# Minibinder variants against a MazG nucleotide pyrophosphohydrolase domain protein

Target, a MazG nucleotide pyrophosphohydrolase domain protein: MNKTIQELVPLIQEWAKERGIFDKSTPFDQLLKTHEEVGELIKACYDNDKPAIQDAIGDVMVTLINYCYKKRIDVLEQINDVLTFERKRENSKVVLALSIQDSLTRLMNANFRLLGIGGETPFLYFYEIITMIGYLDDIAFLESTTIEECLNIAYNEIKNRKGKMINRKFIKDEK

Starting binder and first reference: SSRQEEAYFELKNALHMAKKIYKYLSQDYEMYSEMYANGDVEEENPEALKKFIEEIKEMLEKAKKRIKELEEELAKQ

Predicted structure:
């Protein structure tokens, strides 16, 4: 548990690149993965299960890092802004987790417009990235942990993981 | 003066955000314009993409105006 966010982000991006995640999926595919991980975060928050919350925060952050890479958004800039920007904090983990889901839905709607589907969607969808990272930081704060610690947990779990892209999804190799 | 410091801080944060908006809108404009021009659209609907590009262009003009307004307001501080 000893890498900085500045060190972790490029390592996670390198991991994703080496596994073909960037070449064989779309930003939309990454947001589908984000939906899965946010569902796990909501459950972990409802269960008040700190280890599960830490795992889920890290997993959501990995998907956001990958999404930002594909969208050419400097995710380090966004994380740093969140960590230095003063804001009022919501004190309910479940409300925060549901608010992340709400923000993620708006981001997904922006992507639907690119597919020719749906109505009016915010053009400034990187705000949803900042918003989600902020809510993740708020949950981490309530759990006496940090996004950095959660990212270390996630990276240590995935760093030697092997697999391949099948049908635009990363399928883990057995061991 | 504490309230003056808060107002100054809020203006600086708003300007920072407005510049970031301009930066990412500019990146999107360039990227989607290249995709459209080269025909590198697979899942995207070409007409939706073209409309999106034009809306980004409009938002870039609004972002420029907002940046100028914030810079002028900060200069009064």
């Amino acid at each position: 548990m000893n890498k900085t966010i500045q060190e972790l982000v490029p390592l996670i991006q390198e991991w994703a690149k080496e596994r073909g995640i960037f070449d064989k999926s779309t930003p939309f595919d990454q947001l589908l993965k984000t939906h899965e991980e946010v569902g796990e975060l909501i459950k972990a928050c409802y269960d008040n299960d700190k280890p599960a919350i830490q795992d889920a925060i890290g997993d959501v952050m990995v998907t956001l890092i990958n999404y930002c890479y594909k969208k050419r958004i400097d995710v380090l800039e966004q994380i740093n802004d969140v960590l230095t920007f003063e804001r009022k904090r919501e004190n309910s983990k479940v409300v925060l987790a549901l608010s992340i889901q709400d923000s993620l839905t708006r981001l997904m709607n922006a992507n639907f417009r690119l597919l020719g589907i749906g109505g009016e969607t915010p053009f400034l969808y990187f705000y949803e990235i900042i918003t989600m990272i902020g809510y993740l930081d708020d949950i981490a704060f309530l759990e006496s942990t940090t996004i950095e610690e959660c990212l270390n947990i996630a990276y240590n779990e995935i760093k030697n993981r092997k697999g391949k892209m099948i049908n635009r999804k990363f399928i883990k190799d057995e061991k | 003066s504490s309230r003056q410091e808060e107002a100054y801080f809020e203006l600086k944060n708003a300007l920072h955000m407005a510049k970031k908006i301009y930066k990412y809108l500019s990146q999107d404009y360039e990227m989607y314009s290249e995709m459209y021009a080269n025909g590198d659209v697979e899942e995207e609907n070409p007409e939706a993409l073209k409309k999106f590009i034009e809306e980004i262009k409009e938002m870039l003009e609004k972002a420029k105006k907002r940046i100028k307004e914030l810079e002028e307001e900060l200069a009064k501080q």

All structures and binding outcomes here are computed predictions, not measurements.

1. Mutating Y to F at positions 24 and 32, both in binder helix 1, worsens predicted affinity. In the reference, Y24 packs against target I73 and F126 and hydrogen-bonds to E77, Q78 and the D74 backbone, while Y32 hydrogen-bonds to target K71 and rests on L114. Phenylalanine lacks the hydroxyl for such bonds, though this variant cannot be placed reliably on the target.

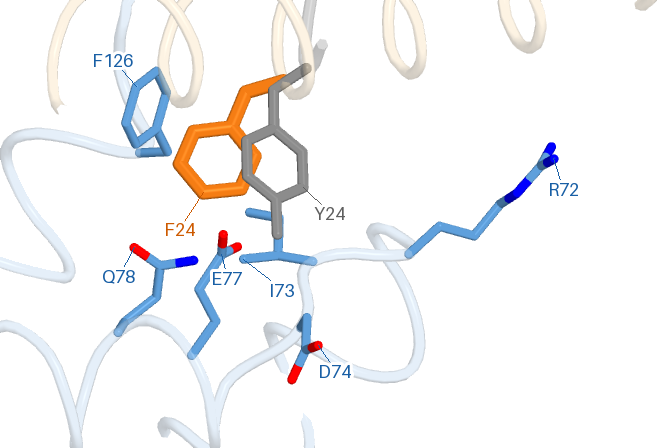
Y to F at position 24, overlaid on the reference pose near target I73, E77 and F126, with the old side chain gray, the new one orange and target residues blue. These views use one predicted model apiece and draw its polar contacts as dashes; the description keeps to bonds found in a majority of the models.

2. With K to N at position 20 and E to W at position 44, predicted binding goes down. Binder K20, in helix 1, forms a salt bridge with target D81, hydrogen-bonds to Q78 and packs against F126; E44, in helix 2, only grazes target L114 and L115. Asparagine lacks lysine's reach and charge, but the pose is uncertain and the added bulk of tryptophan may also matter.

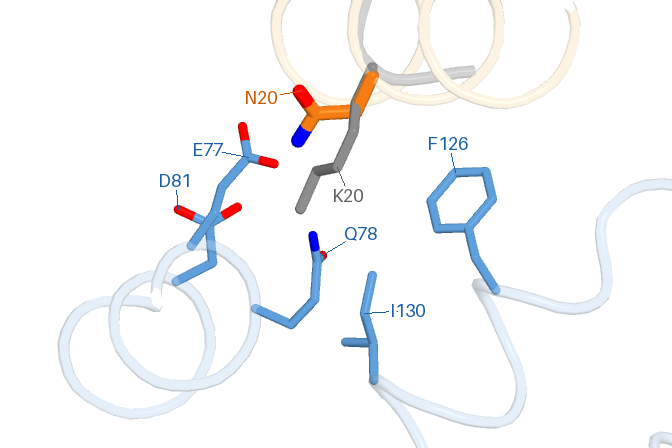
K to N at position 20, overlaid on the reference pose near target Q78, D81 and F126.

3. Combining K to P at position 20 with D to A at position 28 destabilizes the modelled complex. No dependable pose emerges. Proline cannot replace the salt bridge to target D81 and tends to disrupt helices, while alanine cannot keep the hydrogen bond from binder D28 to target Y125.

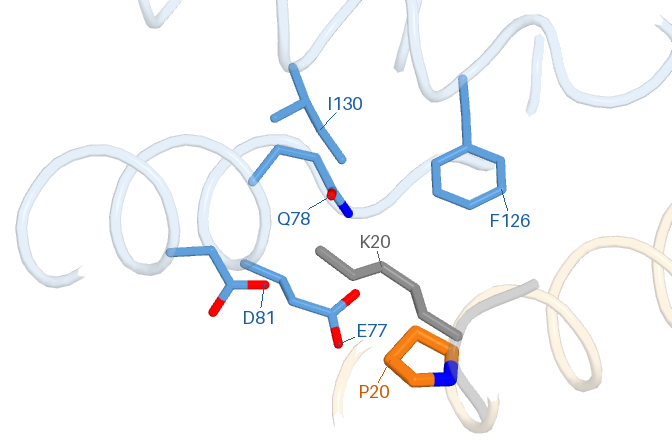
K to P at position 20, overlaid on the reference pose near target Q78, D81 and F126.

4. The pairing of H to R at position 16 and E to P at position 43 is a predicted loser for binding. Binder H16 hydrogen-bonds to target D81, which arginine only brushes despite its complementary charge. In helix 2, P43 gives up the salt bridge to target R168 and merely skims L114, and binder N45 loses its backbone hydrogen bond to L114. Either mutation could be responsible.

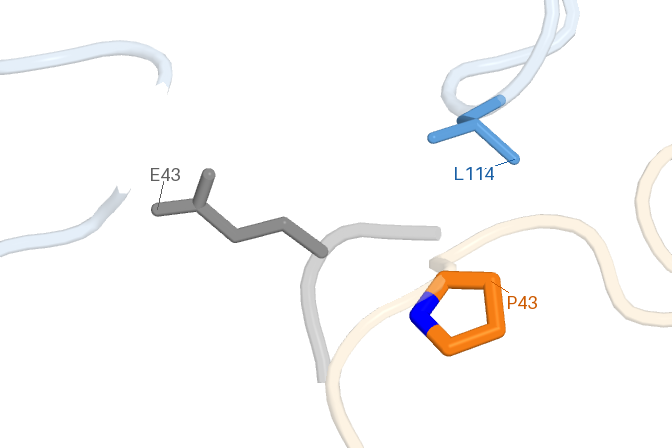
E to P at position 43 near target L114, with the reference overlaid on the new pose.

5. Mutating K to E at position 23 and E to D at position 55 sharply worsens predicted affinity. Binder K23, in helix 1, forms a salt bridge with target E77, as E55, in helix 2, does with target R113. The variant's placement is unreliable, but charge reversal probably repels E77, and the shorter aspartate may not reach R113.

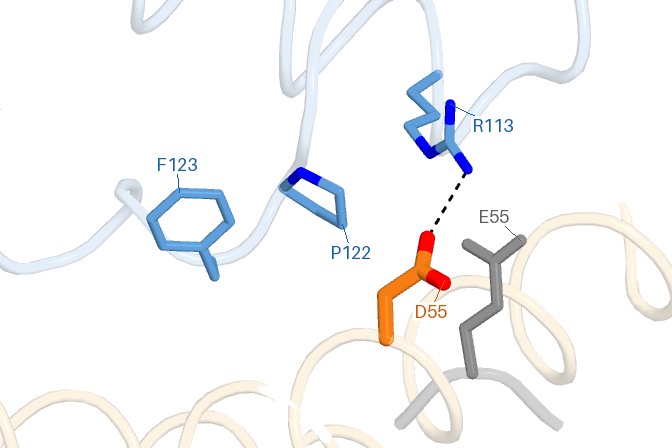
E to D at position 55 near target R113, P122 and F123.

6. With Y to N at position 32, predicted binding goes down. The small amide makes no lasting contact, losing both the hydrogen bond to target K71 and the packing against L114. Binder A48 now meets L114, but this apparently does not make up for the large aromatic side chain.

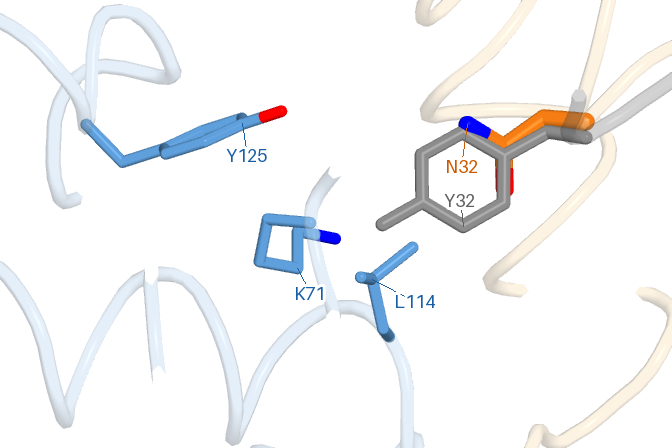
Y to N at position 32 near target K71, L114 and Y125.

7. Combining K to H at position 20 with D to G at position 28 destabilizes the modelled complex, leaving its geometry uncertain. Histidine, shorter and mostly neutral, is a poor substitute for lysine opposite target D81. Glycine removes the side chain that bonds to target Y125 and may also loosen helix 1.

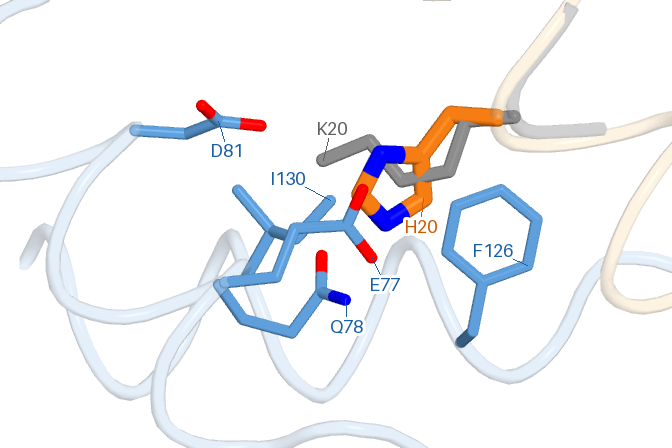
K to H at position 20, overlaid on the reference pose near target Q78, D81 and F126.

8. On its own, Y to F at position 24 is a predicted loser for binding. Deleting just the hydroxyl leaves no trustworthy pose. This suggests that a ring against target I73 and F126 is insufficient without the hydrogen bonds around D74, E77 and Q78.

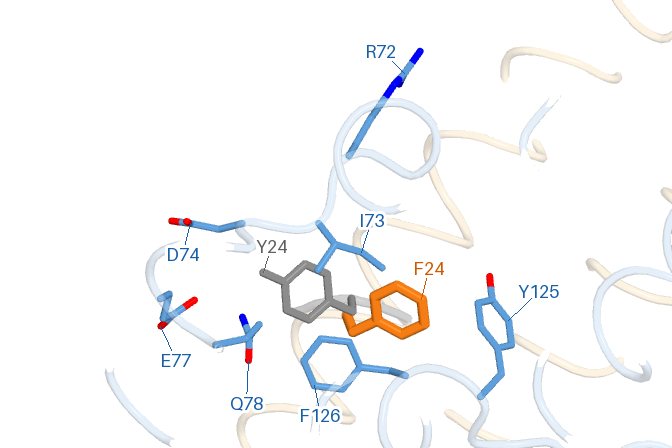
Y to F at position 24 near target I73, D74, E77, Q78 and F126.

9. Mutating M to E at position 31 improves predicted affinity. This helix 1 methionine makes only glancing contact with target K71 and R72, whereas glutamate forms a salt bridge with R72, and binder Q27 gains packing against the same arginine. An acidic side chain appears to suit this basic patch. The variant becomes the reference.

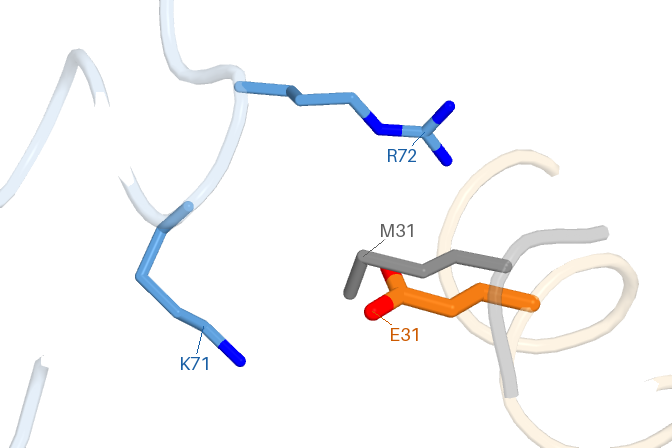
M to E at position 31 near target K71 and R72.

10. With K to R at position 20 and Y to F at position 24, predicted binding goes down steeply, and no reliable pose is found. Removing the Y24 hydroxyl is already unfavorable alone. Arginine keeps the charge, but its broader tip may fit less well than lysine among target E77, Q78, D81 and F126.

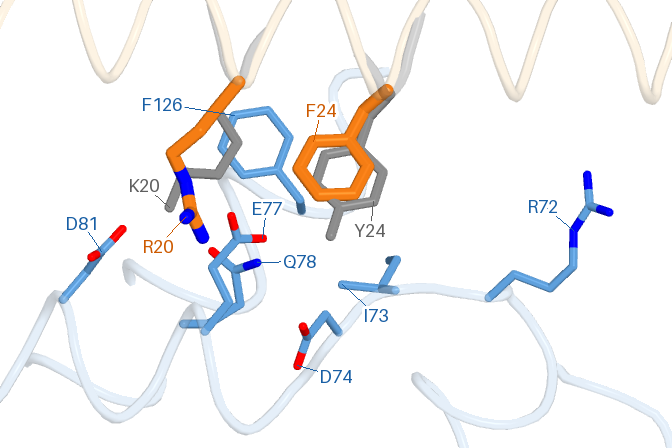
K to R at position 20 and Y to F at position 24, overlaid on the reference pose near target E77, Q78, D81 and F126.

11. Combining N to K at position 13 with A to N at position 48 stabilizes the modelled complex. In helix 1, K13 packs against target F85 as asparagine does, perhaps helped by its longer hydrocarbon stem. In helix 2, N48 trades marginal contacts with target R113, L114 and G116 for packing against G118. Neither mutation can be credited separately, and both enter the reference.

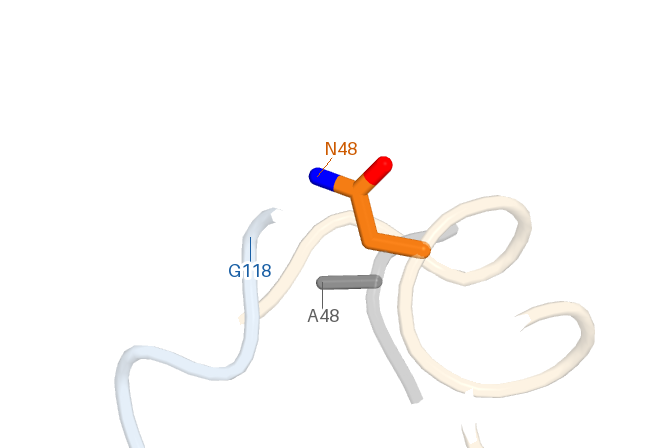
A to N at position 48 near target G118, with the previous reference overlaid on the new pose.

12. The pairing of L to F at position 49 and E to D at position 55 is a predicted loser for binding. In helix 2, F49 packs against target I117, which leucine scarcely reaches. However, binder E55 rests on target P122 in the current reference, and aspartate holds no steady contact. That loss may outweigh the gain, or the larger ring may carry its own cost.

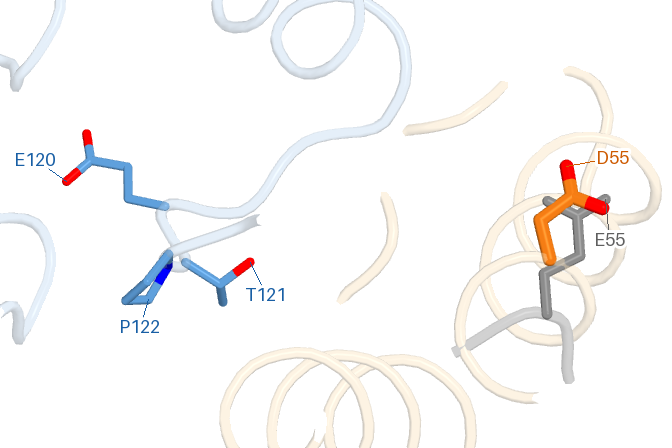
E to D at position 55 near target E120, T121 and P122.

13. Mutating N to A at position 48 and F to R at position 52 roughly maintains predicted affinity. Binder F52 lies against target I117, E120 and P122. Arginine instead packs against L114 and F123 and hydrogen-bonds to the F123 backbone, but sits near the like-charged target R113. Binder A48 meets L114 in place of G118, and binder N45 gains contacts along target L114 to G116, including a backbone hydrogen bond. Gains and losses seem to cancel, and the reference is retained.

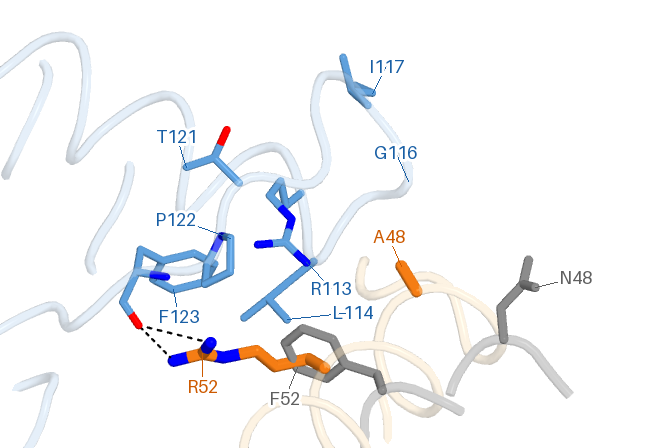
N to A at position 48 and F to R at position 52 near target R113, L114, P122 and F123.

14. With K to N at position 23, predicted binding goes down steeply. The salt bridge to target E77 disappears, and asparagine finds no stable partner. This single mutation points to a need for a long, positive side chain here, consistent with variant 5.

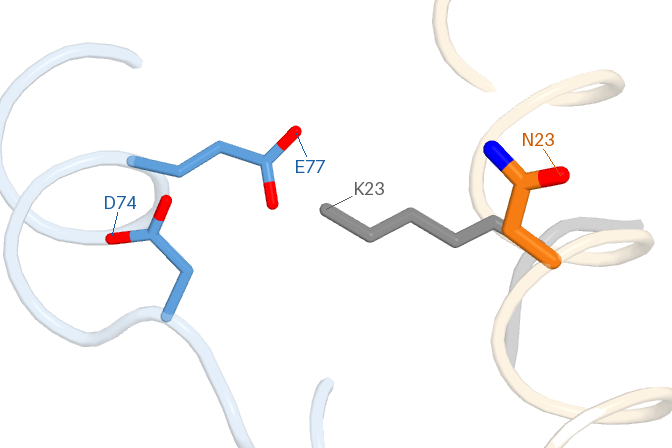
K to N at position 23 near target D74 and E77.

15. Changing F to L at position 52 leaves the modelled complex about as stable as before. Leucine packs against target R113, L114 and F123 instead of I117, E120 and P122. Binder D28 and Y32 also gain packing with target F123, and Y32 hydrogen-bonds to Y125. This target loop seems to accept alternative arrangements, and the reference is retained.

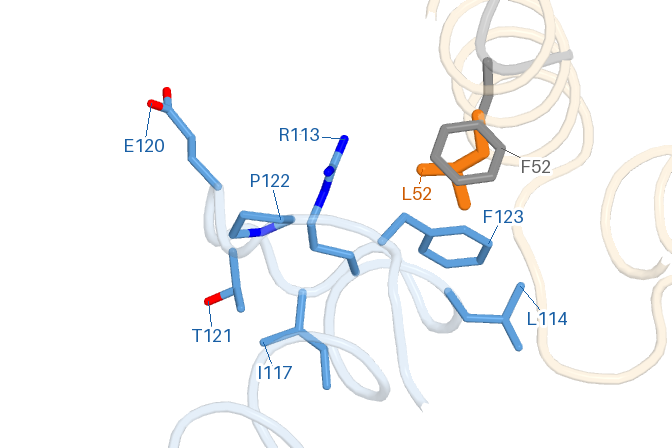
F to L at position 52 near target R113, L114, P122 and F123.

16. The pairing of P to V at position 46 and N to A at position 48 is a predicted winner for binding. Position 46 makes no persistent target contact with either residue, and A48 gives up the packing against target G118, while binder F52 gains contact with target T121. These contacts do not readily explain the result; an indirect adjustment of helix 2 is possible. Both mutations are kept.

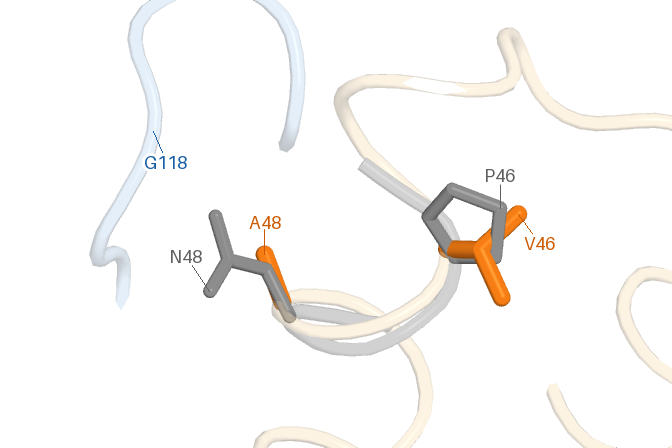
P to V at position 46 and N to A at position 48, with target G118 drawn.

Variant 16 is the best design overall, with a confidently modelled interface and far better predicted binding than the start. It carries K13, E31 and V46, with position 48 back to alanine.

Final binder: SSRQEEAYFELKKALHMAKKIYKYLSQDYEEYSEMYANGDVEEENVEALKKFIEEIKEMLEKAKKRIKELEEELAKQ

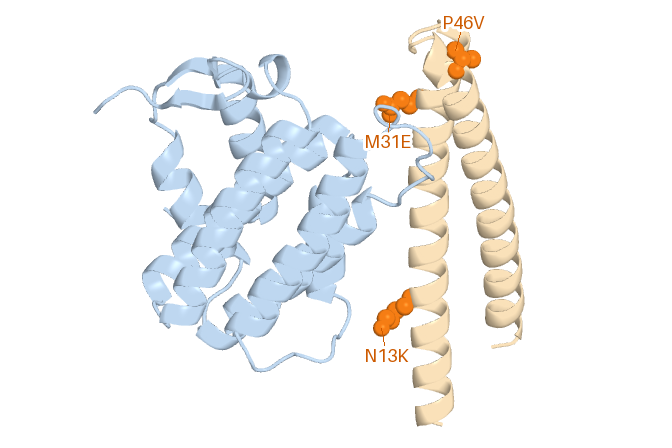
The whole final complex, with the target pale blue, the binder pale orange and side chains that differ from the start as orange spheres.

The predictions favor a binder whose helix 1 complements the target's acidic surface. The clearest requirements are lysine at position 23 for target E77 and tyrosine at position 24, which combines packing against I73 and F126 with hydrogen bonds to E77 and the D74 backbone. K20 and H16, both facing target D81, also look worth keeping, although neither is mutated alone. Around this core, binder F9 and K13 cover target F85, M17, I21 and L25 supply nonpolar packing over F126 and L124, and a large aromatic at position 32 meets L114 and L115. Glutamate at position 31 is favored near target R72, though its salt bridge is not among the final model's contacts.

Helix 2 meets target P122 through F52, E55, I56 and M59, and position 52 tolerates leucine or, alongside A48, arginine. The predictions argue against removing the positive charge at position 23, deleting the hydroxyl at position 24 or shrinking position 32. On the weaker evidence of paired mutations, they also disfavor replacing K20 or D28 and shortening E55.